Target, a nuclear transport factor 2 family protein from Phenylobacterium sp.: MGIQENKALVERFCSFYGTSDFAAFRDMLADDLTWWINGKPHLFAGAGTMTKAQYIDMLRTNGGALEGGMTMTVVGMVAEGDRVAAELKSHAVTKAGKVYSNDYHILFELRDGKIVKVREYLDPMHGLEVFFG

Starting binder, a nanobody: EVQLVESGGGVVQPGGSLRLSCAASGSIFFPNNMAWYRQAPGKQRELVALIEWKGSTNSADSVKGRFTISRVNAKDTVYLQMNSLRPEDTALYYCYMVITFYERKREYWGQGTLVTVSS

The site includes the target's loop around L43 to T49, a helical stretch around Q54 to A65, and a largely hydrophobic helix from P124 to F132. The nanobody meets it mainly through its binding loops, CDR1, CDR2 and CDR3. Numbering is sequential along each chain and follows no antibody scheme.

All structures and outcomes here are computed predictions, and none comes from an assay. Each design makes changes to the baseline, the best nanobody so far, and is compared with it.

Problem: How does K54->H, in CDR2, compare with the starting baseline?

Solution: It underperforms in silico and is dropped. Binder K54 hydrogen-bonds to the backbone of target A47 and T49, and both rests against target Q54 and bonds to it through its own backbone. The histidine design has no reliable placement, but a short, stiff side chain plausibly cannot match lysine's reach.

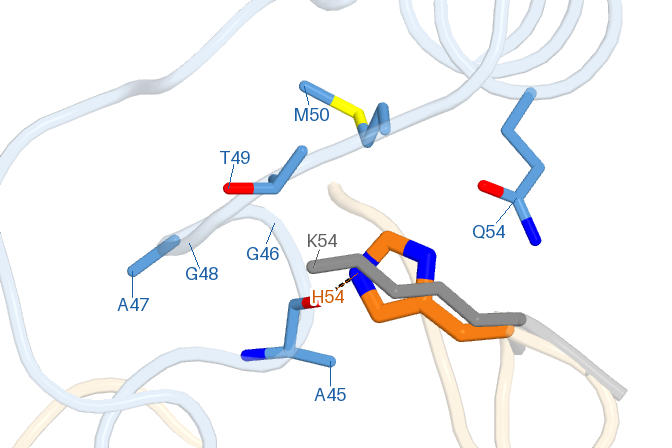
K54->H near target A47, T49 and Q54, with the old side chain gray, the new one orange and target residues blue. Here and below, any dashes link polar atoms that lie close in one sampled model; only those that persist from model to model count as bonds in the text.

Problem: What follows from F29->N in CDR1?

Solution: The design underperforms in silico, so F29 stays. Its ring lies against target A65, F131 and F132. Asparagine's contacts are uncertain, but a small polar amide probably suits this greasy patch poorly.

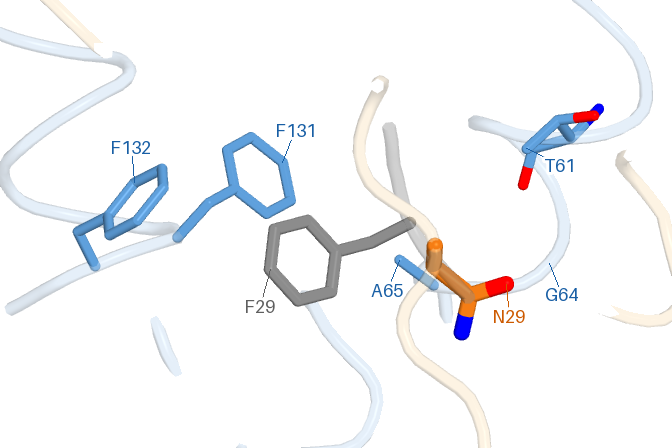
F29->N beside target A65, F131 and F132.

Problem: How does CDR1 take F30->S + P31->A?

Solution: The pair underperforms by a wide margin in silico and is discarded. Binder F30 touches target F44, F131 and F132, while binder P31 sits on target F44, A45, G46 and M58. No dependable complex emerges. Lost hydrophobic surface and a floppier loop could both contribute, but the changes cannot be judged separately.

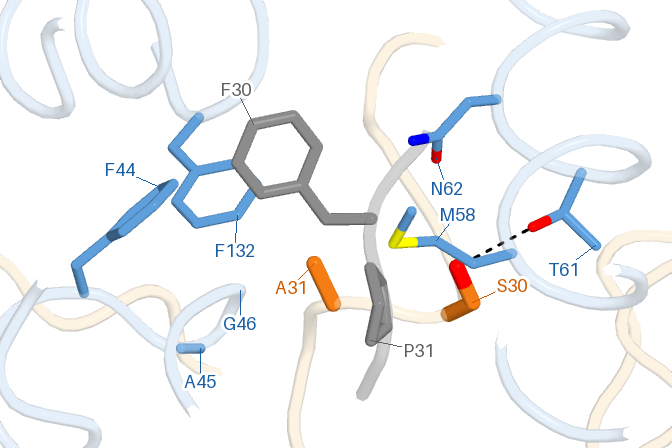
F30->S + P31->A with target F44, A45, M58 and F132.

Problem: What does R104->L do in CDR3?

Solution: In silico it underperforms, leaving the baseline in place. Binder R104 lies along target L128 and F132 and hydrogen-bonds to the F132 backbone. The new contacts are unresolved. Leucine is hydrophobic like those neighbours, but its shorter side chain cannot donate a hydrogen bond, which may explain the loss.

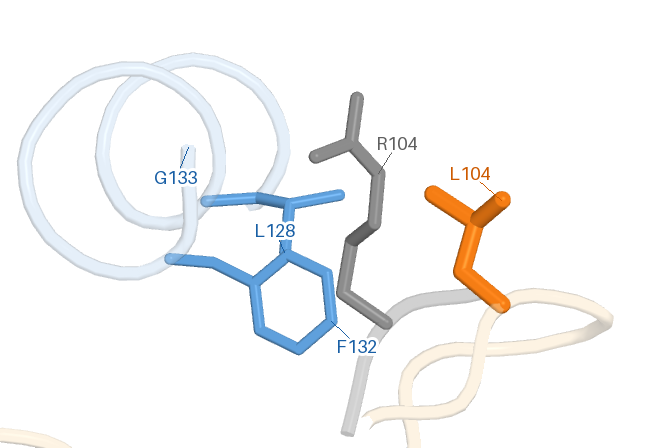
R104->L next to target L128, F132 and G133.

Problem: N32->D turns a CDR1 amide into an acid. What is the result?

Solution: The design underperforms heavily in silico and is set aside. Binder N32 only grazes target A45, and the aspartate design cannot be placed with confidence. The contacts do not explain so large an effect, though a negative charge at the interface may be costly.

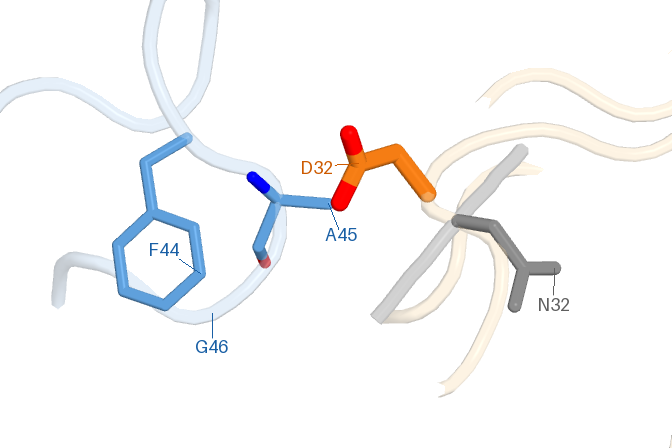
N32->D laid onto the baseline's pose, near target F44, A45 and G46.

Problem: How does K54->L fare in CDR2?

Solution: It greatly underperforms in silico, and K54 is retained. Leucine's position is uncertain, but its side chain cannot reproduce lysine's hydrogen bonds to target A47 and T49. Faring worse than histidine suggests that this stretch of target backbone prefers a polar partner.

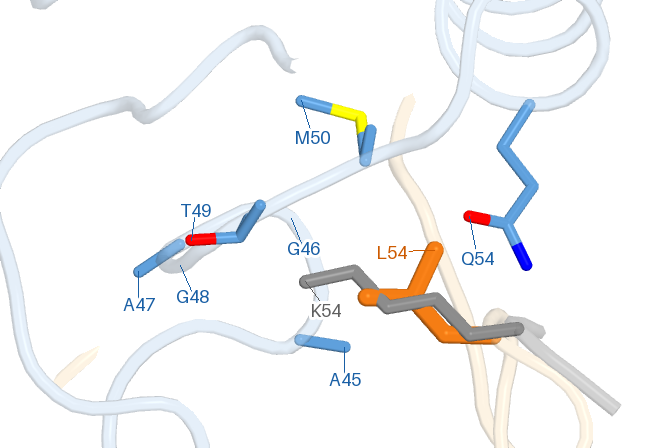
K54->L beside target A47, T49 and Q54.

Problem: What about K54->T at the same position?

Solution: Threonine underperforms in silico, less severely than leucine, and is not kept. No trustworthy pose results. Its hydroxyl can form hydrogen bonds but probably falls short of target A47 and T49, so both length and polarity appear to matter.

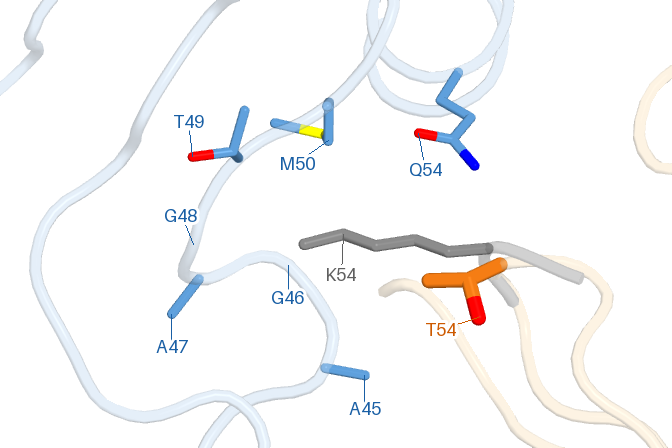
K54->T facing target A47, T49 and Q54.

Problem: What happens with F101->Y + E103->P in CDR3?

Solution: This design outperforms in silico and becomes the baseline, carrying both changes forward. Binder Y101 keeps phenylalanine's packing against target F44, P124, G127, L128 and F132, and adds hydrogen bonds to the backbone of P124 and L128. Binder P103 settles against target L128, which glutamate hardly reached.

Elsewhere, binder P31 leaves target F44, binder Y102 leaves target P124, and binder R104 loses its bond to target F132. The new hydroxyl may anchor the ring while proline stiffens the loop, but neither change can be credited alone.

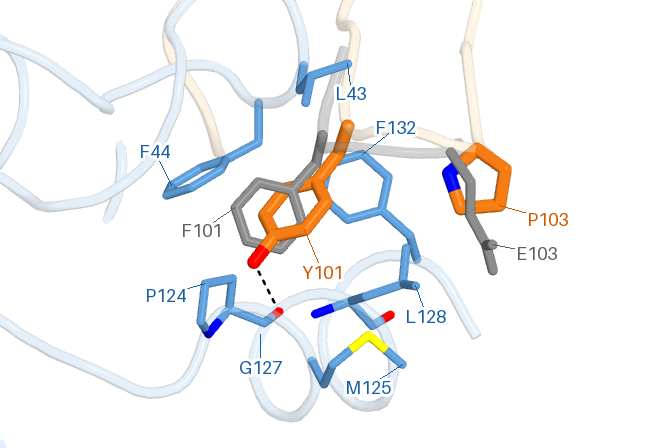
F101->Y + E103->P among target F44, P124, L128 and F132.

Problem: How does F29->L + T100->D, spanning CDR1 and CDR3, compare?

Solution: It underperforms sharply in silico, and neither change is kept. In the baseline, binder F29 contacts target A65, F131 and F132, and binder T100 makes a backbone-to-backbone hydrogen bond with target A45. The new arrangement is unclear. Leucine may cover less of the aromatic patch, or aspartate's charge may disturb the backbone pairing.

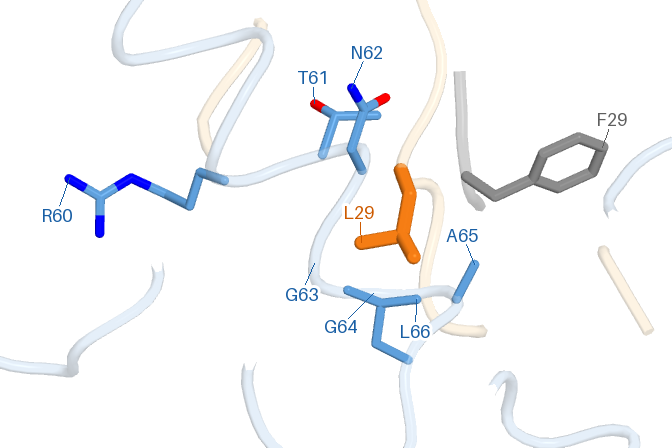
F29->L laid onto the baseline's pose, near target T61, G64 and A65.

Problem: W53->Y + R104->Y puts tyrosines in CDR2 and CDR3. What follows?

Solution: The pair strongly underperforms in silico and is dropped. Binder W53 rests on target D57 and T61, and binder R104 on target L128 and F132. Neither tyrosine is reliably located. One offers less ring surface than tryptophan and the other less flexibility than arginine, and either could spoil the fit.

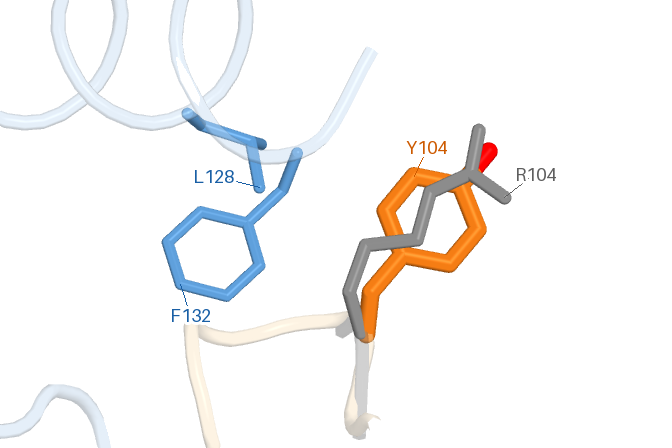
R104->Y laid onto the baseline's pose, beside target L128 and F132.

Problem: What is the effect of Y101->S + R104->I in CDR3?

Solution: The baseline stands, as this design underperforms it by far in silico. Binder Y101 and R104 both press on target L128 and F132, and Y101 also hydrogen-bonds to that helix. The replacements yield no convincing complex. Shortening both side chains probably leaves much of the helix uncovered.

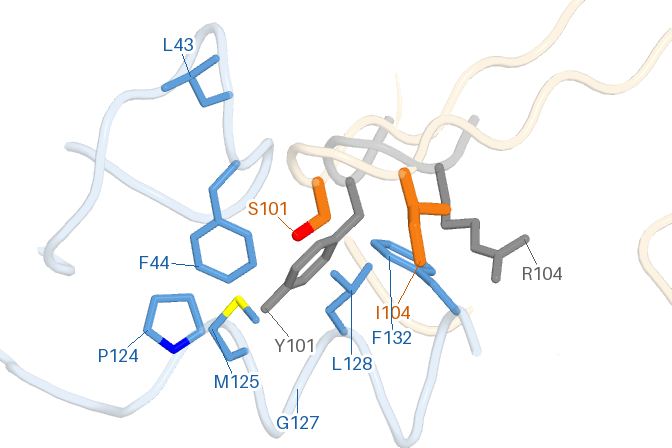
Y101->S + R104->I with target F44, P124, L128 and F132.

Problem: How does F29->S + F30->D fare in CDR1?

Solution: In silico it underperforms severely and is discarded. Both binder rings touch target F132, and F29 also reaches target A65 and F131. Although the new contacts are unknown, a small alcohol and an acid are unlikely substitutes on a nonpolar surface.

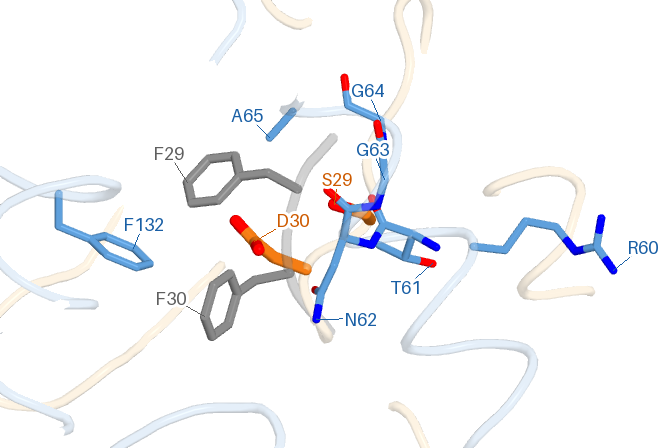
F29->S + F30->D laid onto the baseline's pose, near target T61, A65 and F132.

Problem: What does Y101->V do in CDR3?

Solution: Valine underperforms in silico, so tyrosine stays. Binder V101 still touches target F44, L128 and F132, but gives up P124, G127 and tyrosine's hydrogen bonds. Binder F29 also loses target F132 and binder P103 loses target L128, while binder R106 gains a bond to the F132 backbone. Hydrophobic character alone seems insufficient without tyrosine's reach and hydroxyl.

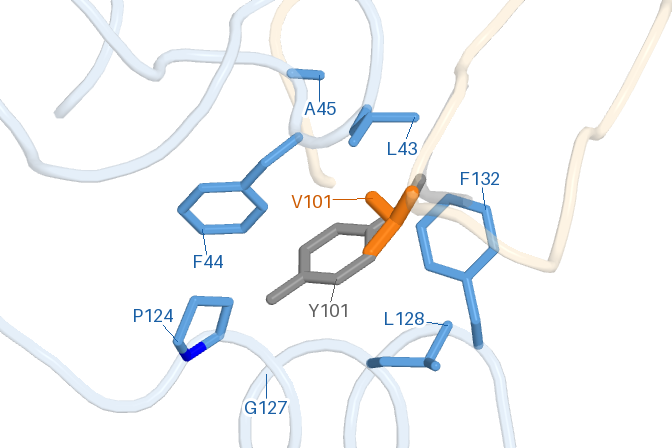
Y101->V among target F44, P124, L128 and F132.

Problem: What comes of S27->T + F30->V in CDR1?

Solution: The design underperforms by a large margin in silico and is set aside. Binder S27 has no consistent target contact, while binder F30 leans on target F132. The new binding geometry is unsettled. Losing the ring is a plausible cause, but an effect of threonine on the loop cannot be excluded.

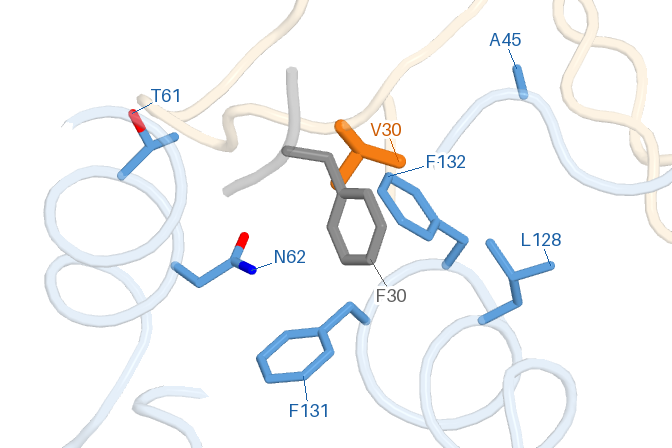
F30->V near target T61, F131 and F132.

Problem: How does F30->H + T100->S, in CDR1 and CDR3, turn out?

Solution: It underperforms steeply in silico, leaving the baseline unchanged. Binder F30 meets target F132, and the backbone of binder T100 pairs with target A45. Neither replacement can be positioned with confidence. Histidine is more polar than phenylalanine, and serine may hold the backbone less firmly, but their effects are not separated.

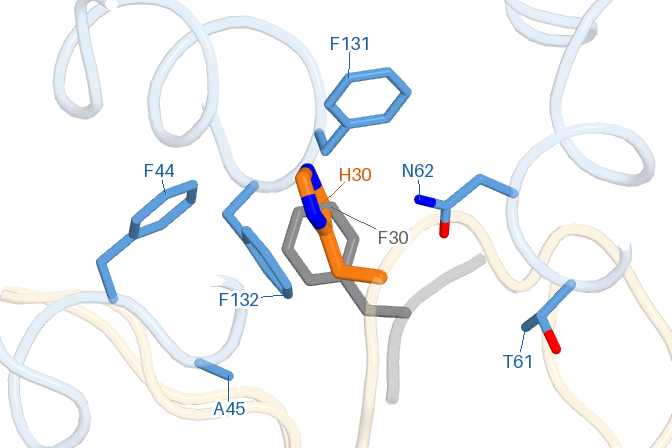
F30->H beside target F44, F131 and F132.

Problem: What happens with P31->W in CDR1?

Solution: Tryptophan outperforms in silico and joins Y101 and P103 in the baseline. Binder W31 keeps proline's contacts with target A45, G46 and M58 and extends to I37 and M50. The large ring probably fills hydrophobic space that proline leaves open.

Neighbouring contacts shift too. Binder I28 gains target T61, and binder F30 trades target F132 for Q54 and D57. Binder F29 loses target A65, and binder W53 loses target D57.

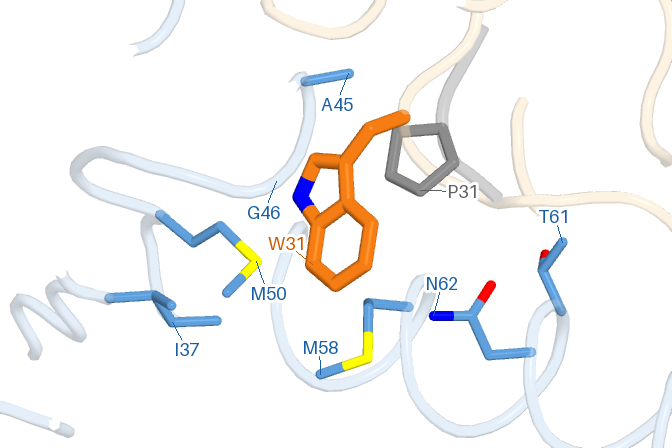
P31->W with target I37, A45, G46, M50 and M58.

Problem: How does Y101->S, in CDR3, fare on its own?

Solution: It underperforms in silico and is not kept. Binder S101 hydrogen-bonds to the backbone of target L43 and A45, but of tyrosine's packing partners retains only F132. Binder T100 loses its pairing with target A45. Binder R104 loses target L128 and its bond to the F132 backbone, which is present again in this baseline. The new polar contacts apparently cannot replace the ring.

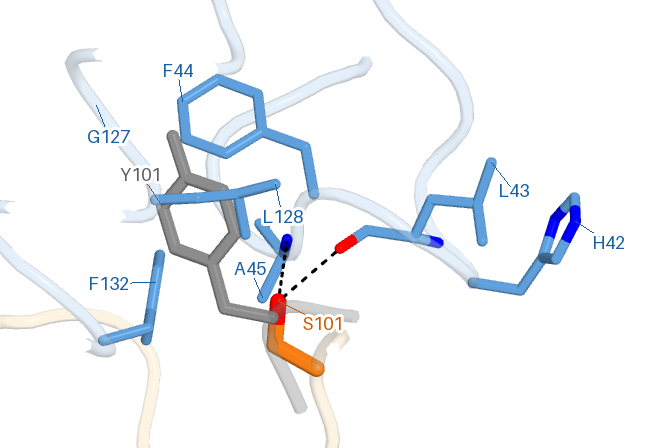
Y101->S near target L43, A45, L128 and F132.

The best design overall carries P31->W + F101->Y + E103->P. It far outperforms the starting nanobody in silico, and its interface is predicted with moderate confidence.

Its sequence: EVQLVESGGGVVQPGGSLRLSCAASGSIFFWNNMAWYRQAPGKQRELVALIEWKGSTNSADSVKGRFTISRVNAKDTVYLQMNSLRPEDTALYYCYMVITYYPRKREYWGQGTLVTVSS

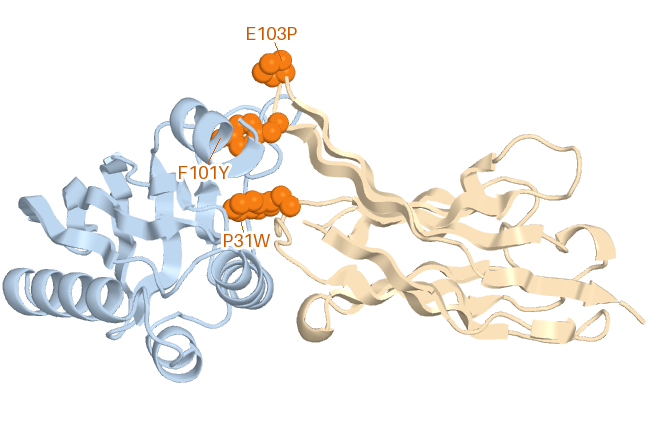
The whole final complex, with the target pale blue, the binder pale orange and the side chains from P31->W + F101->Y + E103->P as orange spheres.

Against this target, the predictions favor large aromatic side chains in two places. Tryptophan at binder position 31 reaches target I37, M50 and M58. Tyrosine at 101 sits between target F44 and the P124 to F132 helix and hydrogen-bonds to that helix's backbone. Binder P103, tested only together with Y101, adds packing on target L128.

Around these anchors, the predictions favor phenylalanine at binder position 29 and arginine at 104, both against target F132, along with backbone pairing of binder T100 and Y102 to target A45 and L43. Binder F30 also seems worth keeping, though it is only ever changed alongside another residue. Lysine is preferred at 54 in the starting design, although it makes no steady contact in the final model.

The predictions disfavor shrinking Y101, replacing the CDR1 phenylalanines with smaller or polar residues, placing aspartate at 32, and trading the long basic side chains at 54 and 104 for leucine.